Researcher: The target is bacterial small ribosomal subunit protein bS20: MANHPSALKRERQAKKRRQRNRGILSAVRTAVKRVQAALSEKNQDQAKTALKDATSSLDGAASKGVIPKARASRKISRLAARVNKFLSSKASPSA

The starting nanobody, numbered sequentially rather than by an antibody scheme, is: QVQLVESGGALVQPGGSLRLSCAASGFTYGLSYWRWYRQAPGKEREWVAGILTGFPFTSYEDSVEGRFTISRDDARNTVYLQMNSLKPEDTAVYYCTKLVFTGGPEDAKEYWGQGTQVTVSS

Predicted structure:
Amino acid sequence: MANHPSALKRERQAKKRRQRNRGILSAVRTAVKRVQAALSEKNQDQAKTALKDATSSLDGAASKGVIPKARASRKISRLAARVNKFLSSKASPSA
Amino acid sequence: QVQLVESGGALVQPGGSLRLSCAASGFTYGLSYWRWYRQAPGKEREWVAGILTGFPFTSYEDSVEGRFTISRDDARNTVYLQMNSLKPEDTAVYYCTKLVFTGGPEDAKEYWGQGTQVTVSS
């Protein structure tokens, strides 16, 4: 009974799911890398834009069930904290 | 500490509109990421929308995009969820959360409100 049509359907759908998830994860990794690159280059506008894109990508991935929601929240918080610290270091308190 | 209070939940007819508010009390330093979640009876809590303070962007779960709009009033330390074209499947307790970024070795602190009931029924 191992060759039932339902087993073949499950295999096809599992392959489609793996391919979609790999694409979403790749987009998440790219967005995160852009935040890190912007921080290394010390570019304020690029860091803001990259954080926006990474935050949207992480919550979107979590909404689709590709990553756990708690992991998305932790990653967003770490990225945002780094960008905020960078932006705050550019502010001068001296008159 | 931060305390969140949601308001605006009500009973509405399908196709109707509601505006939810989430007011924060207490100190908030630096960047924050606000979210709305909802939980229908017998279901897991699900993300609905998000807005990051300090940067102009919003994001939405697929089923509410185009119908719901998240916005903020920084002067009032308040976030809103405008819900249009409401459907019975939008019936849930809606929770506001605020993720406050600390910058330390710990992750950010996440604060939750007590929730406000939205019921869409004919």
């Amino acid at each position: 009974m191992a060759n039932h049509p339902s087993a073949l359907k499950r295999e096809r759908q599992a392959k489609k799911r793996r391919q979609r998830n790999r694409g979403i994860l790749s987009a998440v990794r790219t967005a995160v890398k852009r935040v890190q690159a912007a921080l290394s280059e010390k570019n304020q506008d690029q860091a803001k834009t990259a954080l926006k894109d990474a935050t949207s990508s992480l919550d979107g991935a979590a909404s689709k069930g590709v990553i756990p929601k708690a992991r998305a929240s932790r990653k967003i918080s770490r990225l945002a904290a780094r960008v905020n610290k960078f932006l705050s270091s550019k502010a001068s308190p001296s008159a | 500490q931060v305390q969140l209070v949601e308001s605006g939940g009500a009973l509405v007819q399908p196709g109707g509109s509601l505006r939810l508010s989430c007011a924060a009390s207490g100190f908030t330093y630096g960047l924050s990421y606000w979210r709305w979640y909802r939980q229908a009876p017998g279901k897991e809590r699900e993300w609905v929308a998000g807005i990051l303070t300090g940067f102009p962007f919003t994001s939405y779960e697929d089923s509410v995009e185009g119908r719901f709009t998240i916005s903020r009033d920084d002067a009032r330390n308040t976030v809103y969820l405008q819900m249009n074209s409401l459907k019975p499947e939008d019936t849930a307790v809606y929770y506001c959360t605020k993720l406050v970024f600390t910058g330390g070795p710990e992750d950010a602190k996440e604060y939750w409100g007590q929730g406000t009931q939205v019921t869409v029924s004919s």

Modeller: All structures and binding effects here come from predicted complexes and their computed interfaces, not from measurements.

Researcher: What does the binder mutant Phe57→Gln + Glu110→Leu do?

Modeller: Phe57 in CDR2 rests against target Lys52 and Thr55, while Glu110 in CDR3 grazes target Ser73. The pair gives a large predicted loss, with no reliable placement of the binder. Lost hydrophobic packing may contribute, but the two mutations cannot be separated.

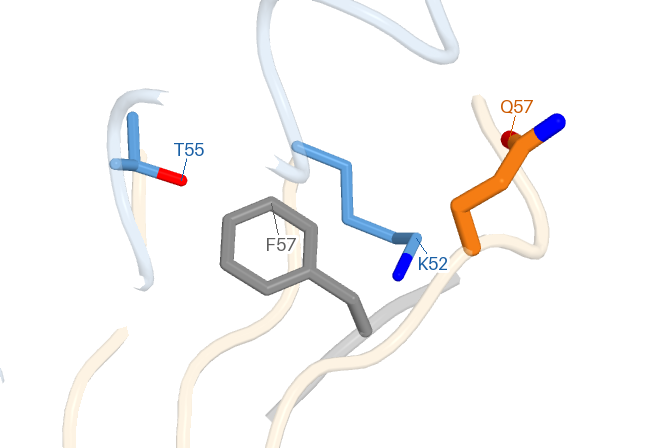
Binder Phe57→Gln beside target Lys52 and Thr55, with the old side chain gray, the new one orange and target residues blue. Each close-up shows one of several predicted models, with close polar atoms joined by dashes; the text counts only contacts that most of the models share.

Researcher: And Gly30→Pro + Tyr33→Trp in CDR1?

Modeller: Gly30 just reaches target Asn84. Tyr33 sits against target Thr55, Asp59 and Ile76, hydrogen-bonding to the aspartate. This mutant ranks far worse than the start and has no dependable pose. Proline could strain the loop, or tryptophan could crowd the site.

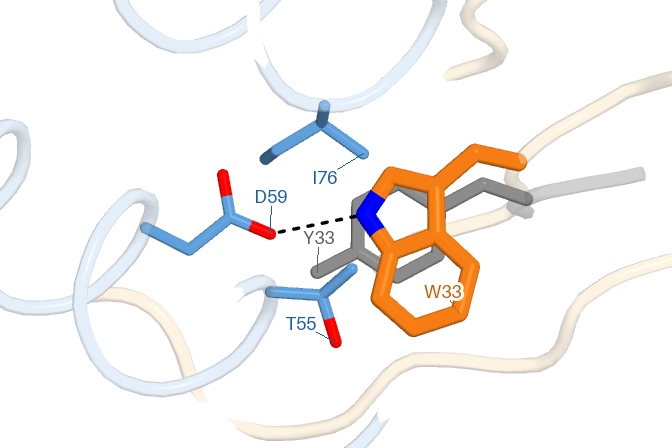
Binder Tyr33→Trp with target Thr55, Asp59 and Ile76.

Researcher: What about Tyr33→Arg alone?

Modeller: Replacing that same ring and its hydrogen bond is disfavored by the calculation, and the binding arrangement becomes uncertain. Arginine could in principle pair with target Asp59, but its flexible chain probably cannot reproduce the ring's packing.

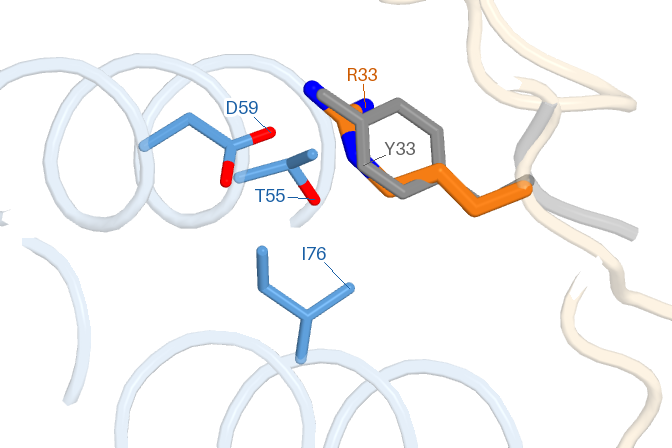
Binder Tyr33→Arg, overlaid on the earlier pose, with target Thr55, Asp59 and Ile76.

Researcher: How does Arg35→Gln fare?

Modeller: Arg35 in CDR1 forms a salt bridge with target Asp59 and a hydrogen bond to target Ser73. The modelled interaction gets much weaker, and no trustworthy complex emerges. Shorter, neutral glutamine likely lacks both the reach and the charge.

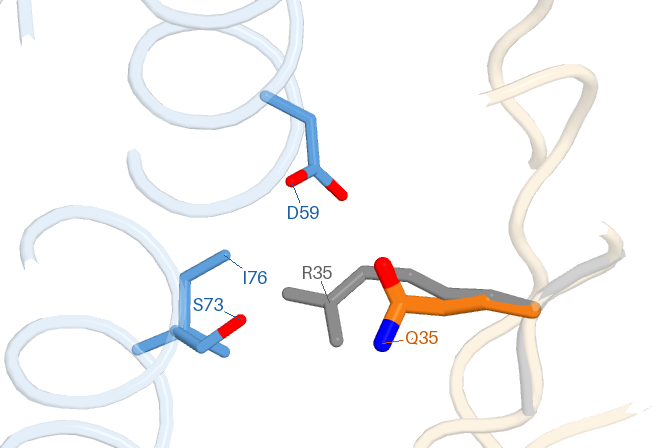
Binder Arg35→Gln, overlaid on the earlier pose, with target Asp59, Ser73 and Ile76.

Researcher: And Tyr33→Phe?

Modeller: This keeps the ring and removes the hydroxyl that bonds to target Asp59. It ranks far worse, without a settled pose. Since only the hydroxyl differs, that hydrogen bond appears central to tyrosine's role.

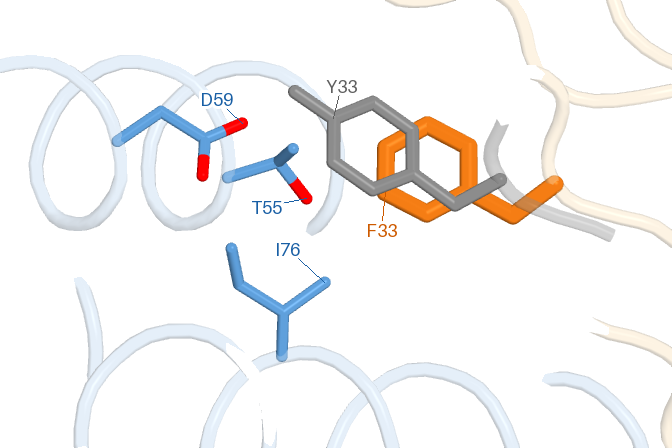
Binder Tyr33→Phe with target Thr55, Asp59 and Ile76.

Researcher: What happens with Leu52→Ile?

Modeller: The binder's Leu52, in CDR2, only brushes target Leu51. The mutation is a predicted gain and becomes the running best. Isoleucine lightly touches target Thr55, Ile76 and Ala80, and framework Trp47 gains a backbone hydrogen bond to target Ser63. Branching nearer the backbone may seat the binder better.

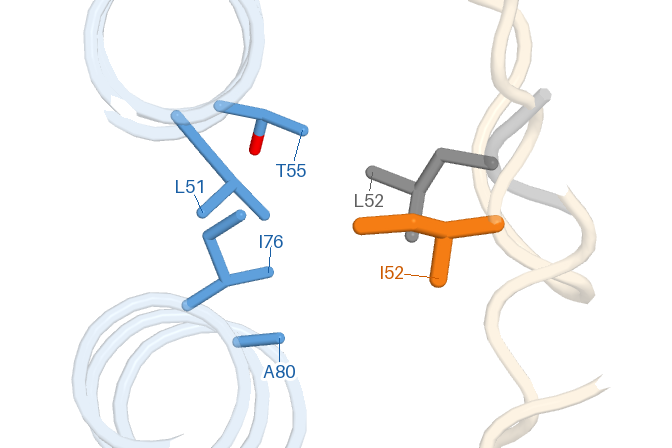
Binder Leu52→Ile with target Leu51, Thr55, Ile76 and Ala80.

Researcher: What about adding Phe57→Val + Pro105→Gly?

Modeller: Phe57 now lies against target Leu51 and Lys52, and CDR3's Pro105 against target Arg78. The pair ranks better, so both carry forward. Valine keeps both contacts with less bulk, and glycine makes a backbone hydrogen bond to target Ser77, perhaps through added flexibility. Either mutation could be responsible.

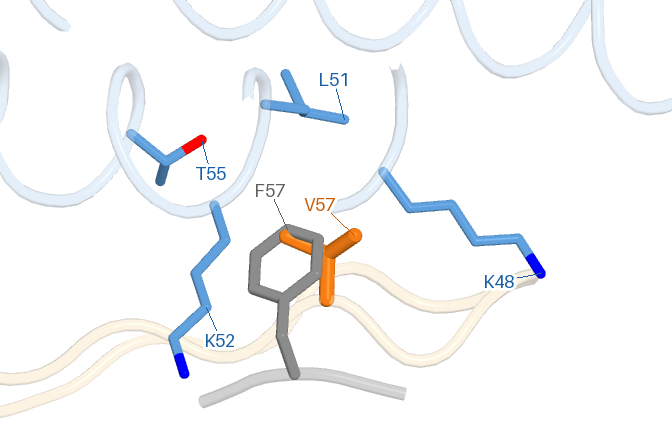
Binder Phe57→Val with target Lys48, Leu51, Lys52 and Thr55.

Researcher: And Gly54→Asn in CDR2?

Modeller: Gly54 has no consistent contact with the target. The mutation is favored by the calculation and joins the running best. Asparagine only grazes target Asn84, but binder Ile52 now packs against target Ala80, suggesting an indirect effect through loop shape.

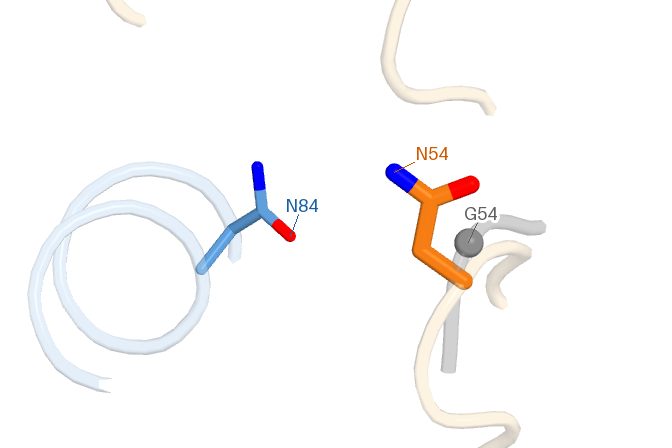
Binder Gly54→Asn with target Asn84.

Researcher: What does Val57→Asp + Phe101→Thr do?

Modeller: Val57 contacts target Leu51 and Lys52, while Phe101 in CDR3 covers target Ser77 and Ala80. The predicted loss is large. Aspartate keeps only Lys52, and threonine hydrogen-bonds to Ser77 and meets target Ala81. Binder Ile52 and Phe55 lose their packing against target Ala80 and Asn84, respectively. The polar replacements together probably cannot repay the lost hydrophobic contact.

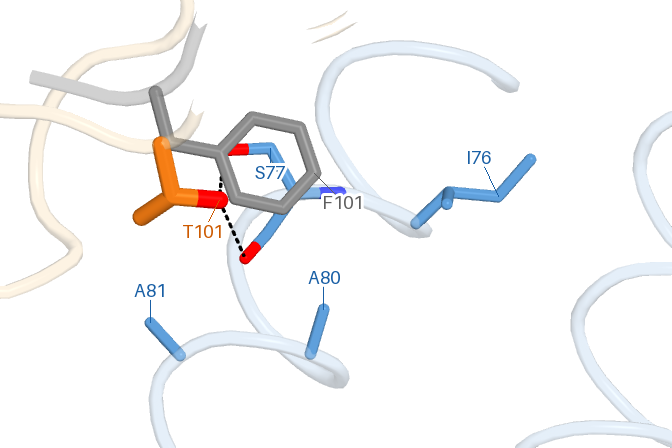
Binder Phe101→Thr with target Ile76, Ser77, Ala80 and Ala81.

Researcher: How about Arg35→Thr?

Modeller: Arg35 still bonds to target Asp59 and Ser73. The mutant is strongly disfavored by the calculation and cannot be placed with confidence. Like glutamine, threonine cannot form the salt bridge, which is the likely cause.

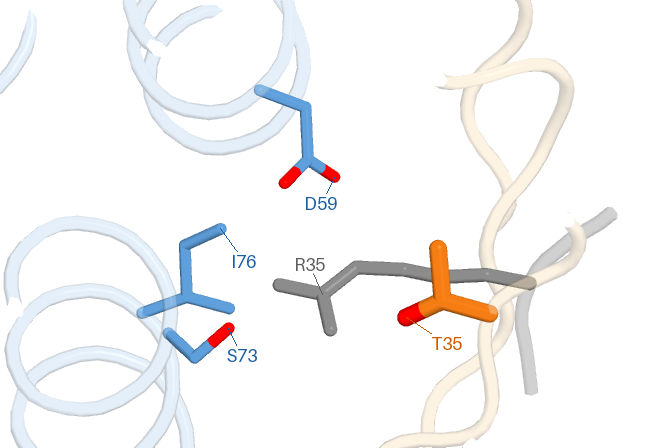
Binder Arg35→Thr with target Asp59, Ser73 and Ile76.

Researcher: And the binder's Ser59→Gly?

Modeller: This CDR2 serine leans on target Ser56. The mutant ranks worse. Glycine hardly reaches Ser56, and binder Ile52 loses its packing against target Ala80, so even this small side chain may help position the loop.

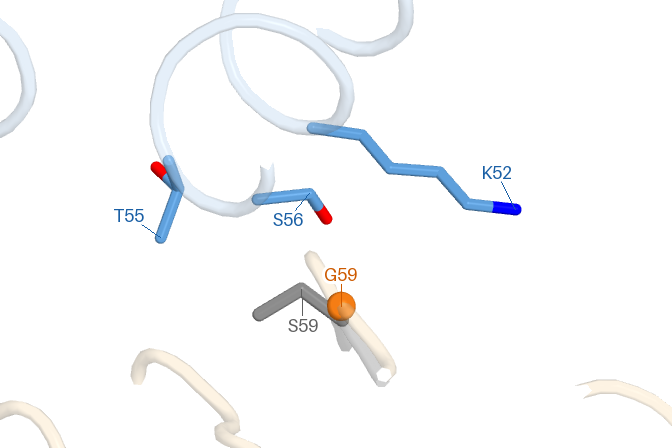
Binder Ser59→Gly with target Lys52, Thr55 and Ser56.

Researcher: What about Val57→Tyr?

Modeller: Valine sits against target Leu51 and Lys52. With tyrosine, the modelled interaction gets much weaker. It contacts target Lys48 and Lys52 and hydrogen-bonds to target Thr49, but leaves Leu51. Binder Trp47 loses a hydrogen bond to target Asp59, and binder Ile52 and Phe55 lose packing against target Ala80 and Val83. The larger side chain seems to gain local contacts by displacing others.

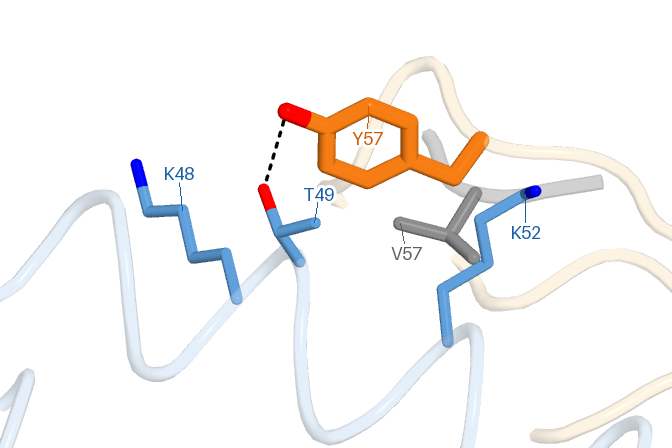
Binder Val57→Tyr, with the old binder overlaid on the new pose, near target Lys48, Thr49 and Lys52.

Researcher: And Phe55→Trp?

Modeller: Phe55 in CDR2 nestles among target Lys48, Leu51, Val83, Asn84 and Leu87. Tryptophan ranks far worse. It reaches the same residues, but binder Ile52 and Val57 lose their packing against target Ala80 and Leu51. The bigger ring may hold its neighbors off this largely hydrophobic patch.

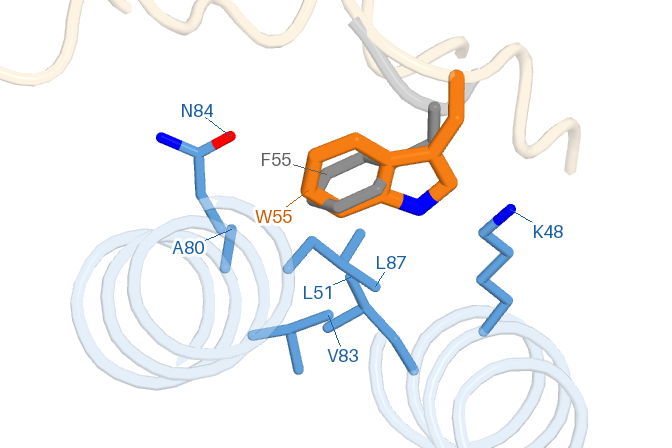
Binder Phe55→Trp with target Lys48, Leu51, Ala80, Val83, Asn84 and Leu87.

Researcher: What does Gly30→Ser do?

Modeller: In the running best, Gly30 makes no lasting contact with the target. The predicted interaction is essentially unchanged, and glycine stays. Serine finds no steady partner either, which probably explains the indifference.

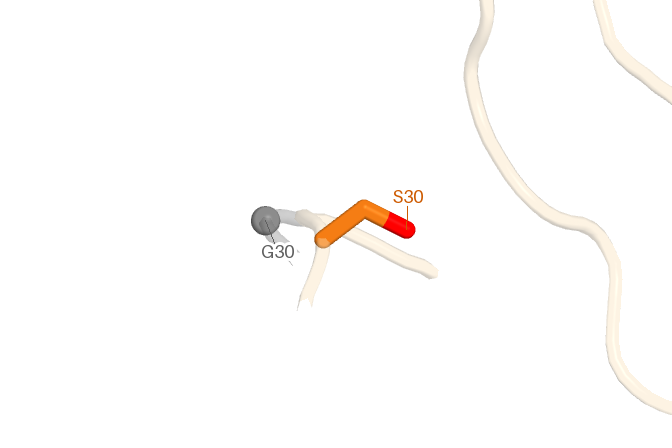
Binder Gly30→Ser, with no target residue close enough to draw.

Researcher: How about Phe55→Thr + Val57→Gln?

Modeller: Both old residues touch target Leu51, with Phe55 extending to target Val83 and Leu87. The result is a large predicted loss, with no credible pose. Polar side chains plausibly suit this patch poorly, though each mutation's share is unknown.

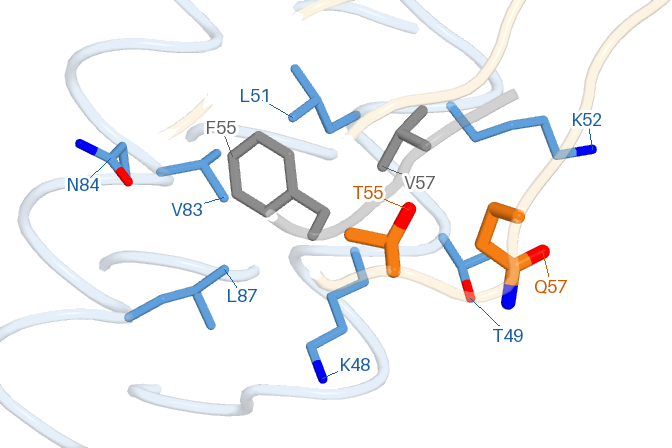
Binder Phe55→Thr + Val57→Gln with target residues including Leu51, Lys52, Val83 and Leu87.

Researcher: And Asp107→Ile in CDR3?

Modeller: Asp107 only skims target Ser77. The modelled interaction gets stronger, making this the running best. Isoleucine packs against target Ser73 and Arg74, although binder Leu31 loses its packing against target Ala80. A nonpolar side chain can lie along the carbon portions of polar residues, which may be the benefit here.

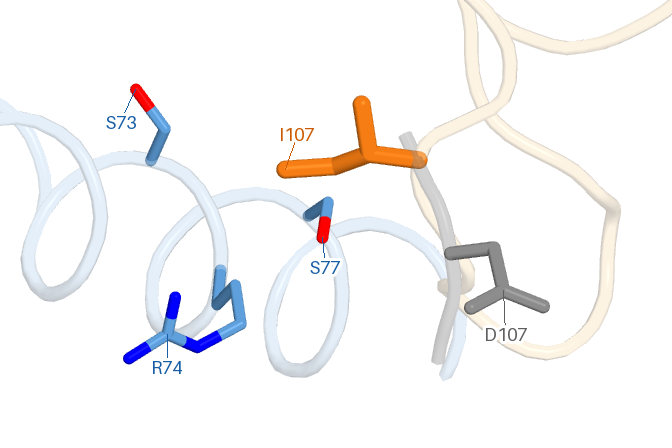
Binder Asp107→Ile with target Ser73, Arg74 and Ser77.

Researcher: What happens with Arg35→Tyr?

Modeller: Arg35 keeps its bonds to target Asp59 and Ser73, while lying near the like charge of target Lys69. Tyrosine ranks far worse and leaves the pose unresolved. Any relief from repulsion apparently counts for less than the salt bridge.

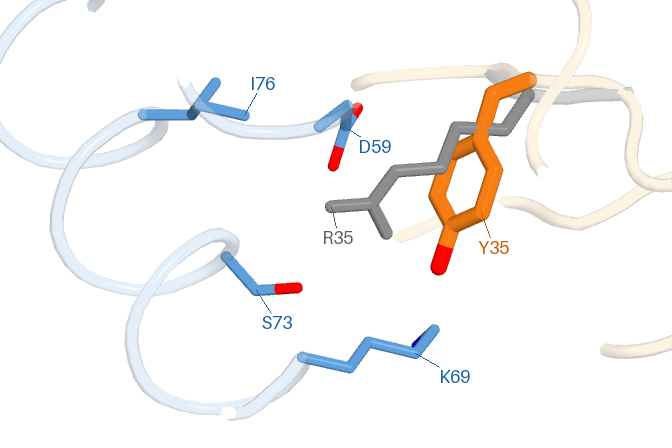
Binder Arg35→Tyr, overlaid on the earlier pose, with target Asp59, Lys69, Ser73 and Ile76.

Researcher: And Ile107→Asn?

Modeller: Ile107 rests on target Ser73 and Arg74. Its replacement is disfavored by the calculation. Asparagine holds no steady contact, and binder Tyr37 and Ile52 lose packing against target Lys69 and Ala80. Binder Leu31 regains Ala80 and Arg35 is no longer near Lys69, but this apparently does not offset the lost packing.

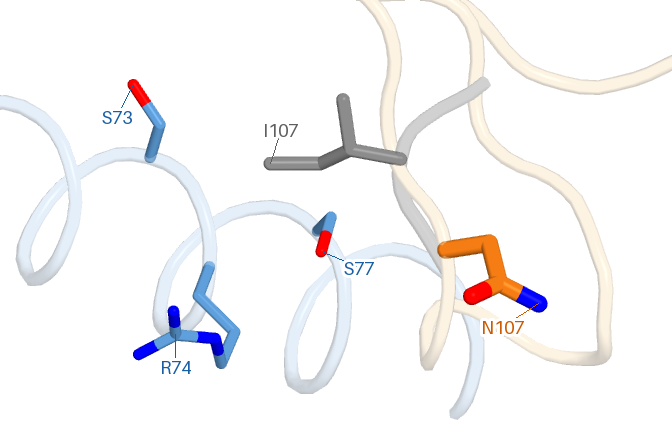
Binder Ile107→Asn with target Ser73, Arg74 and Ser77.

Researcher: Which design ranks best overall?

Modeller: The one carrying Leu52→Ile + Gly54→Asn + Phe57→Val + Pro105→Gly + Asp107→Ile. It ranks far better than the start, and its interface is confidently predicted. Its sequence is: QVQLVESGGALVQPGGSLRLSCAASGFTYGLSYWRWYRQAPGKEREWVAGIITNFPVTSYEDSVEGRFTISRDDARNTVYLQMNSLKPEDTAVYYCTKLVFTGGGEIAKEYWGQGTQVTVSS

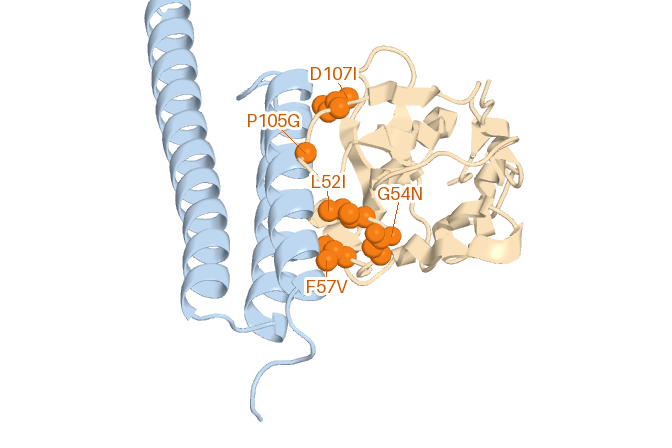
The whole final complex, with the target pale blue, the binder pale orange and side chains that differ from the start as orange spheres.

Researcher: What does this target want from a binder?

Modeller: The predictions favor a polar anchor on the target's helical surface at Asp59, with a hydrogen bond from binder Tyr33 and a salt bridge from binder Arg35. Every replacement tried at either position ranks worse.

They also favor closely sized hydrophobic side chains in CDR2: Ile52, Phe55 and Val57 together cover target Leu51, Ala80, Val83 and Leu87, with binder Asn54 and Ser59 apparently supporting the fit. In CDR3, nonpolar Ile107 is preferred against target Ser73 and Arg74. Binder Phe101 and the Gly105 backbone engage target Ser77, though neither position is varied alone.

The predictions argue against removing the anchor's hydroxyl or charge, enlarging binder Phe55 or Val57, and making the hydrophobic contacts polar. A new hydrogen bond is no assurance of a predicted gain when packing elsewhere is lost.